The starting design is a 66-residue minibinder whose two main helices lie against bacterial ribosome-binding factor A.

Target sequence: MAVKKRRQEKICAFLRNIISSFIKTRIDKRIIVTVMRVEITDDLEQAKIFVSVFPDEKEKNILKLLDDLKPELVYYIRKQIKSFLPDIFFEIDKSIKLERKIEEALKNNGHVAPATRDPAKLDK

Starting design: NPPPPSITVAELMELIELLGEAERVRDRARKLADGLMQALARRHARLIRRLRAAIADGTQQLIDAA

Backbone model:
């Protein structure tokens, strides 16, 4: 159990690094694409690569581009490792979007910057 | 007559759902020994506190209006 988790963590760290390198050389430098995390299944057969994209309106284009580049990415990785490689799937990391959704929801309910702002609403 | 609540039940339920999501992001990010992920966990921890305050306030407003 502990040995298997450590191996998964090493594979995820490797994939995060190599995919970040690949993306840096293939994407317009005006678009920021960050590999936020990698998740791998327990059987090591599938890896989800979670990326953030800035600006947001480029997300759809970048996901399509990464999918189109996937065969080239697999070739790039296989030049560096000789063993098993999980199937790679790209997803948008929701964490940053979640921050914005929370900010908007708080703003819509009058709780923007509540540290000092609305003691009267809490006075009930 | 008490003032009408500034939040609907649907909006309150959305905040509760967002709280759960933020907690999961924070907990996953804290497990990673990575400066970027630790910063993400800290930002979500702050959002969690704000969500809890908003949920408490919204809940009280709906109770007071009932």
């Amino acid at each position: 159990m502990a040995v298997k988790k450590r191996r998964q963590e090493k594979i995820c760290a490797f994939l995060r690094n190599i995919i970040s390198s690949f993306i840096k050389t293939r994407i317009d430098k005006r678009i920021i694409v960050t590999v936020m995390r990698v998740e791998i299944t327990d059987d090591l057969e599938q890896a989800k690569i979670f990326v953030s994209v800035f600006p947001d309106e480029k997300e759809k284009n970048i996901l399509k581009l990464l999918d189109d580049l996937k065969p080239e990415l697999v070739y790039y990785i296989r030049k560096q490792i000789k063993s098993f490689l999980p199937d790679i799937f790209f997803e948008i990391d929701k964490s940053i979007k979640l921050e914005r959704k929370i900010e908007e929801a708080l703003k819509n309910n009058g709780h923007v910057a509540p540290a000092t702002r609305d003691p009267a609403k809490l006075d009930k | 007559n008490p003032p009408p609540p500034s939040i609907t039940v649907a909006e309150l339920m959305e905040l509760i759902e967002l709280l759960g999501e933020a907690e999961r992001v924070r907990d996953r990010a804290r497990k990673l020994a990575d400066g970027l992920m630790q910063a993400l966990a800290r930002r979500h921890a702050r959002l969690i506190r704000r969500l809890r305050a908003a949920i408490a306030d919204g809940t009280q407003q709906l109770i007071d209006a009932a």

The binder's L15, L18, L47 and L51 pack along a target helix, covering K101, I102, A105 and L106, while binder R43 and R50 form salt bridges with target E99 and E103. Toward the other end, binder D34 pairs with target R16, binder M37 rests on target M36, and binder R28 sits near the like charge of target R37.

All structures and effects here come from computation, not from experiment. Each design is made from, and compared with, the best one so far, which I call the template.

## Design 1: E21W+M37F

Binder E21 in helix 1 packs against target L98, and binder M37 in helix 2 against target M36. With both made aromatic, predicted affinity falls sharply relative to the template. No reliable pose emerges. The rings may be too bulky, but neither can be singled out.

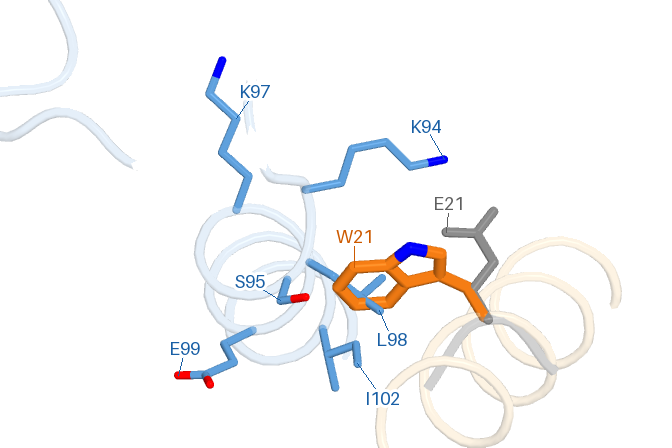
E21W laid onto the earlier pose near target S95, L98 and E99, with the old side chain gray, the new one orange and target residues blue. Dashes in these pictures mark polar contacts in a single prediction; the text counts only contacts that most of the models share.

## Design 2: L36M+M37N

In helix 2, binder L36 only grazes target R16, T34 and M36, and its neighbor M37 packs on target M36. This variant is predicted to bind more tightly, and it becomes the template.

The pose shifts. Binder N37 hydrogen-bonds to target R37 and the backbone of V38, while the new methionine makes only light contact. Binder R28 leaves target R37 for a salt bridge with E39, though it now nears K48, and binder D34 loses its bridge to target R16. An amide suits the exposed backbone of a strand, so N37 is a plausible contributor, but the mutations are not separated.

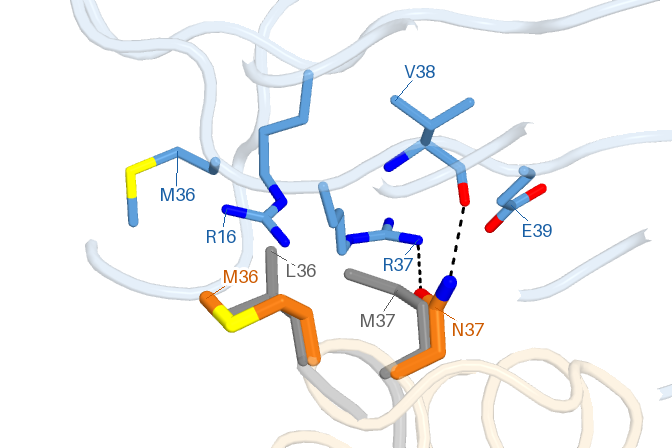
L36M+M37N near target R16, M36, R37 and V38, with the old binder laid onto the new pose.

## Design 3: E14W+E21D

Both positions are in helix 1, where E14 brushes target K101 and E21 packs on target L98. The variant ties with the template on predicted affinity and is not kept. W14 packs against target K101, and the shorter D21 still reaches target L98. The extra surface seems to buy little, unless the two effects cancel.

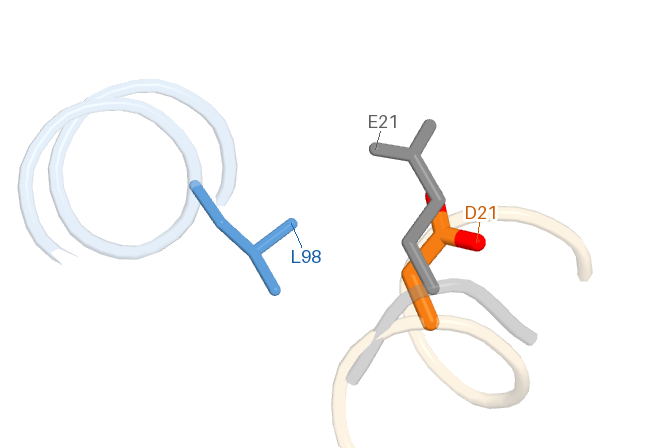
E21D beside target L98.

## Design 4: L51R

Binder L51, in helix 2, sits on target I102 and L106. In the model, this variant seems to bind far more weakly than the template, and it has no dependable pose. The likely cause is a charged group forced onto a hydrophobic patch, where it would shed water without finding a partner.

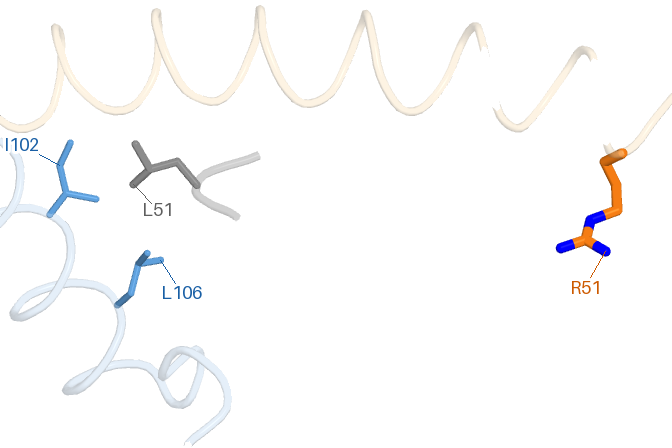
L51R laid onto the earlier pose at target I102 and L106.

## Design 5: E11D

Binder E11, in helix 1, is only just in contact with target N109. The calculations indicate that shortening it is neutral toward complex formation, so the template stays. D11 keeps the charge and the same faint contact, which probably explains the tie.

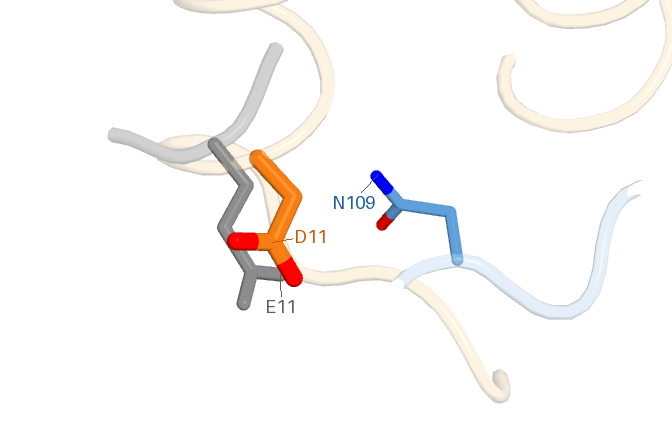
E11D beside target N109.

## Design 6: D34I+R50F

Binder D34, in the loop between the helices, packs on target E9 and C12. Binder R50 bridges to target E103, hydrogen-bonds to the H111 backbone and packs on L106 and A113. The predicted effect on binding is strongly unfavorable.

I34 retains only target C12. F50 packs on target L106, A113 and P114 but can make neither polar bond. Binder N37 also loses its hydrogen bond to target V38. Lost polar contacts could explain the drop, though this pair cannot show which site matters.

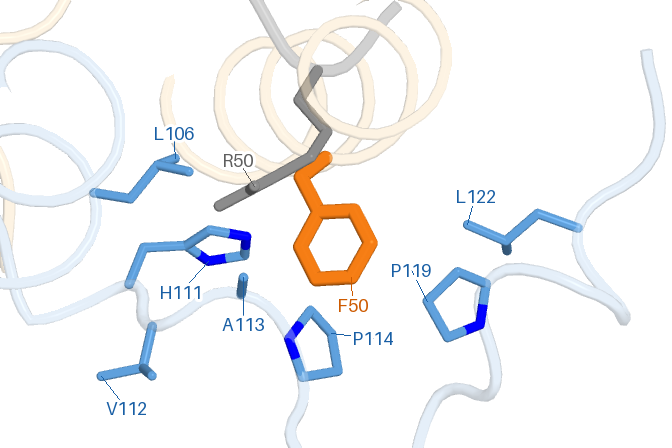
R50F among target L106, H111, A113 and P114.

## Design 7: N37M+R42A

In helix 2, N37 hydrogen-bonds to target R37 and V38, and R42 forms a salt bridge with target D123. Computed affinity decreases relative to the template.

The pose shifts, with binder M37 back on target M36 and A42 making no lasting contact. Binder R28 loses its bridge to target E39. This reverses much of design 2, suggesting that asparagine helps set the pose, although R42A may share the cost.

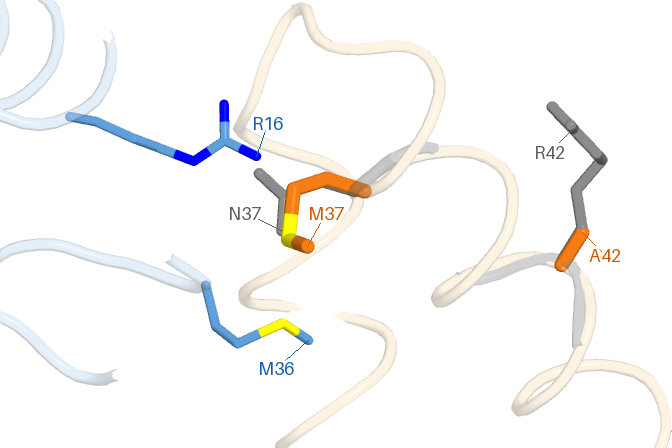
N37M+R42A with target R16 and M36, the old binder laid onto the new pose.

## Design 8: H44L

Binder H44, in helix 2, packs against target E99. The prediction is a tighter binder, and H44L joins the template.

L44 itself only skims target E99 and I102. Elsewhere, binder V25 gains target L98, binder A33 moves from target E9 to Q8, and binder D34 recovers its salt bridge with target R16. Leucine favors helices and may let the binder settle better beside this hydrophobic stretch, but its own contacts don't explain the gain.

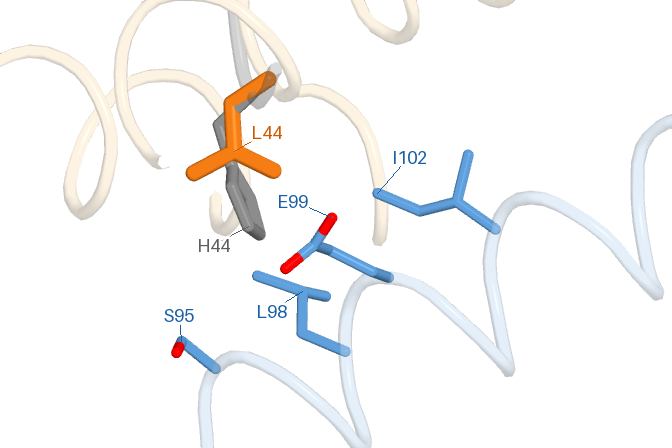
H44L near target S95, L98, E99 and I102.

## Design 9: D34N+A54I

Loop residue D34 packs on target C12 and bridges to R16, while A54 in helix 2 lightly touches target L106. Against the template, the variant loses heavily on predicted affinity.

N34 contacts target E9, C12 and the V38 backbone but cannot form the salt bridge. I54 packs on target L106 and N109, yet the pose shifts, and binder I7 and L15 come off target N109 and A105. Either the lost charge or a wedging isoleucine could be responsible.

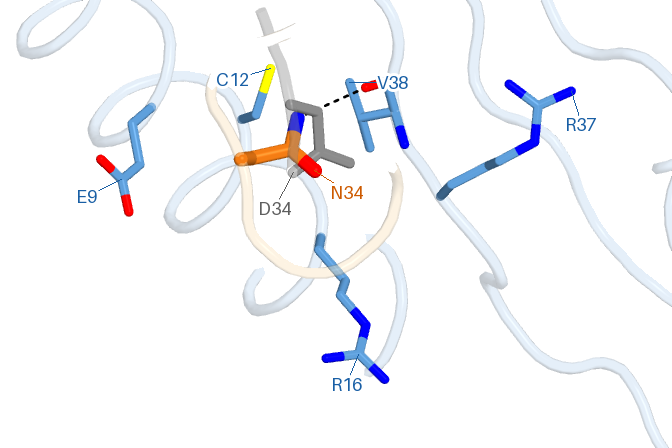
D34N among target E9, C12, R16 and V38.

## Design 10: L15V+L47F

Binder L15 in helix 1 covers target A105, and L47 in helix 2 lies across target E99, I102 and E103. Modelled binding appears much weaker than the template's, with no convincing pose. Valine is shorter and less suited to a helix, and phenylalanine may crowd a snug site, so either could spoil the fit.

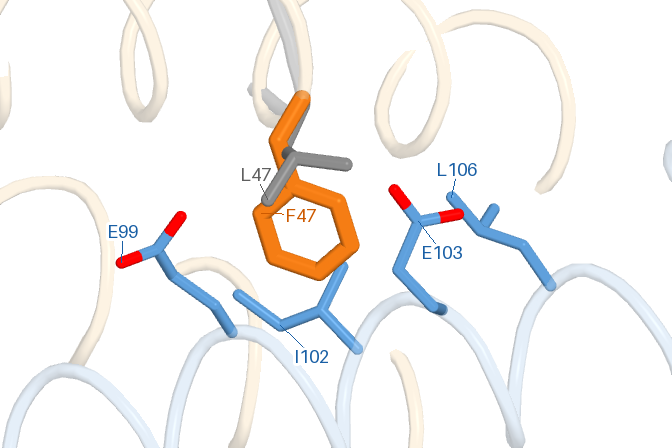
L47F laid onto the earlier pose by target E99, I102, E103 and L106.

## Design 11: S6D

Binder S6, in the N-terminal loop, makes glancing contact with target N109. By calculation, the mutation neither helps nor hinders complex formation, and it is not kept. D6 has no persistent target contact, so the added charge probably just faces solvent.

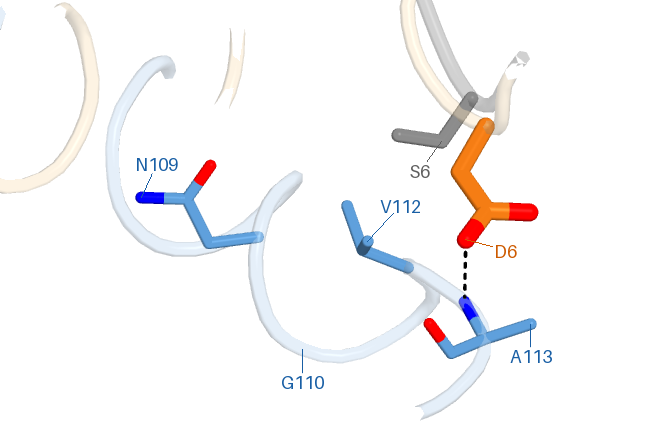
S6D near target N109, V112 and A113.

## Design 12: L44R+L47V

In helix 2, L44 skims target E99 and I102, and L47 packs on both of those and on E103. The computed effect on binding is very unfavorable, and no trustworthy pose is found.

An arginine near target E99 looks attractive on paper, but it also brings charge close to I102, while valine may leave a gap. Both substitutions of L47 have come with a second mutation, so its importance remains an inference.

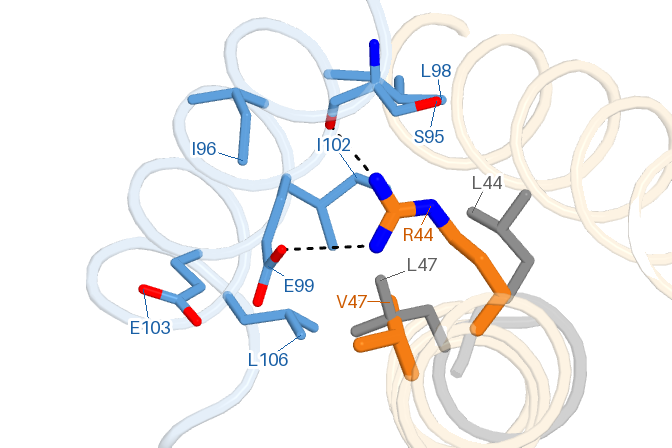
L44R+L47V facing target L98, E99, I102 and E103.

## Design 13: R28A

Binder R28, in helix 1, forms a salt bridge with target E39. With alanine there, predicted affinity drops steeply.

A28 makes no stable contact. Binder D34 also slips off target C12, and binder M36 off target R16 and R37. Since this is a single mutation, it is good evidence that the arginine matters, probably by holding this end of the binder against the strand.

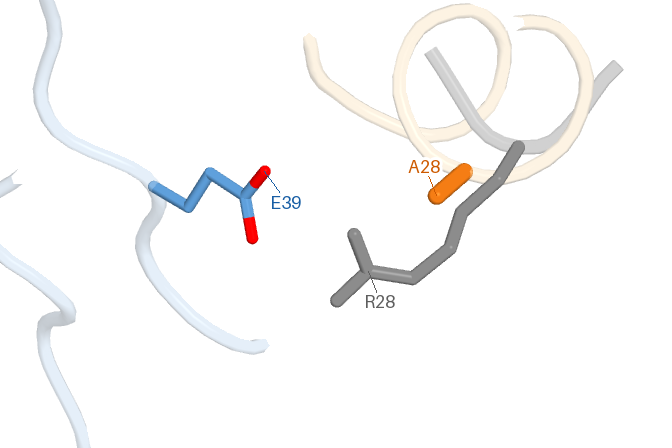
R28A opposite target E39.

## Design 14: L32A

Binder L32, in the connecting loop, packs against target E39. The variant is expected to bind on par with the template, which stays. A32 hardly reaches target E39, so the leucine's contact apparently contributes little.

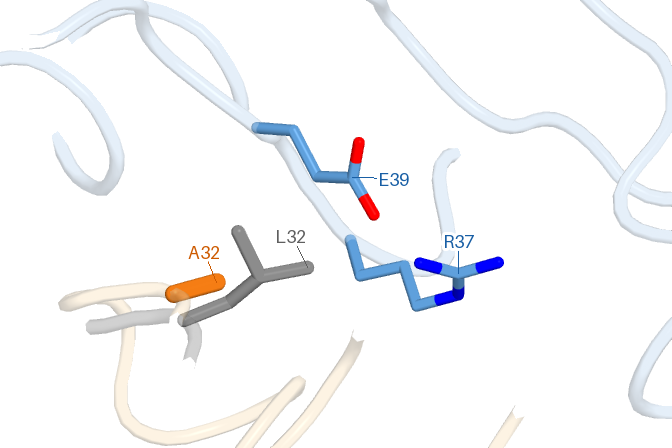
L32A near target R37 and E39.

## Design 15: I7L+R50F

Binder I7, in the N-terminal loop, packs on target N109. In this template, R50 packs on target L106 with no salt bridge. The variant draws level on predicted affinity and is not carried forward.

L7 and F50 keep those same partners, and binder D57 picks up target H111. Position 50 can evidently cover the leucine with a ring. That casts suspicion on D34I in design 6, although R50 had more polar contacts to lose in that template.

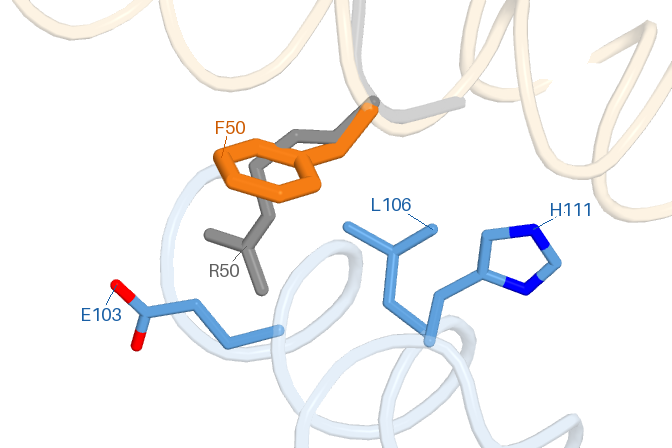
R50F near target E103, L106 and H111.

## Design 16: N37K

Binder N37 packs on target R37 and hydrogen-bonds to it and to the V38 backbone. The lysine variant seems, in the model, to bind far less strongly, and it has no credible pose. Lysine is longer, cannot accept a hydrogen bond, and would probably be repelled by the target's arginine.

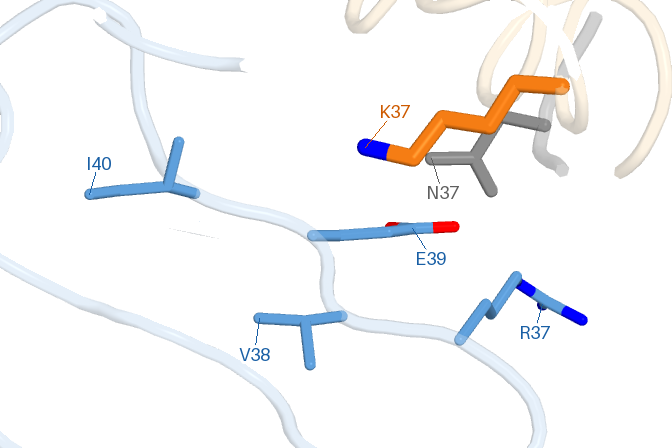
N37K laid beside target R37, V38, E39 and I40.

## Design 17: N37D

The same asparagine, bonded to target R37 and V38, now becomes an acid of nearly identical shape. The calculations indicate that this strongly disfavors complex formation.

D37 forms a salt bridge with target R37, but it loses the V38 backbone bond and sits near the like charge of target E39. With opposite charges flanking it, the site appears to want a neutral group that can both donate and accept hydrogen bonds.

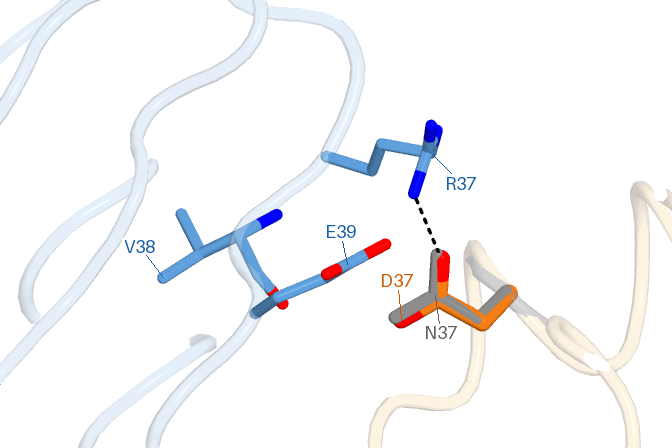
N37D beside target R37, V38 and E39.

## Design 18: E11Q+L32F

Binder E11 in helix 1 grazes target N109, and loop residue L32 packs on target E39. The predicted effect on binding is favorable, and the variant becomes the template.

Q11 still only grazes target N109, whereas F32 covers both target E39 and I40. Binder R28 again sits near target K48. A ring reaching new hydrophobic surface would explain a gain where trimming the leucine changed little, but removing the charge at position 11 may also help.

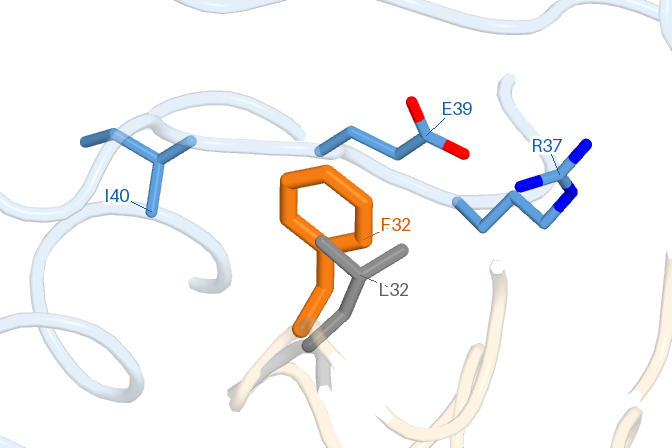
L32F against target R37, E39 and I40.

## What this target wants

The best design overall is design 18, which carries E11Q+L32F+L36M+M37N+H44L. It has a confidently modelled interface and is predicted to bind far better than the start.

Final design: NPPPPSITVAQLMELIELLGEAERVRDRARKFADGMNQALARRLARLIRRLRAAIADGTQQLIDAA

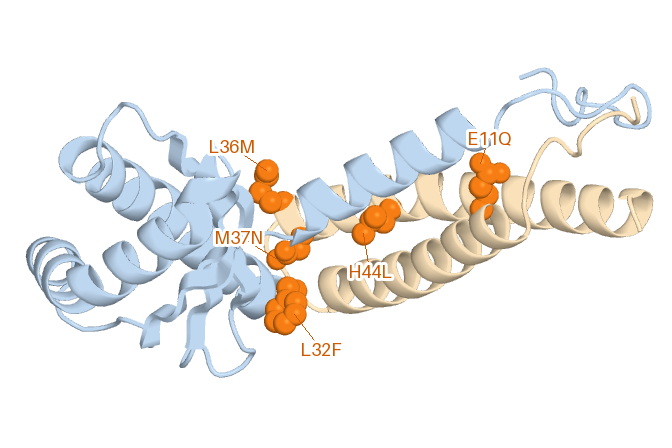
The final complex, with the target pale blue, the binder pale orange and side chains that differ from the start as orange spheres.

The predictions favor a binder that holds two regions. Along the target helix from L98 to L106, they favor hydrophobic side chains, with leucines at binder positions 15, 18, 47 and 51. The direct evidence is best for L51, since L15 and L47 change only in pairs and L18 is untested. Nearby, leucine is preferred to histidine at binder position 44.

At the target strand from R37 to I40, they favor precise polar chemistry: an arginine at binder position 28 for target E39, and an asparagine at 37 for target R37 and the V38 backbone. An aspartate at binder position 34, facing target R16, and a phenylalanine at 32, reaching target I40, also look useful, though both rest on paired mutations.

Binder positions 6, 7, 11, 14 and 50 appear more forgiving. The things to avoid are a charge on the target's I102 and L106 patch, either charge at binder position 37, and loss of the arginine at binder position 28.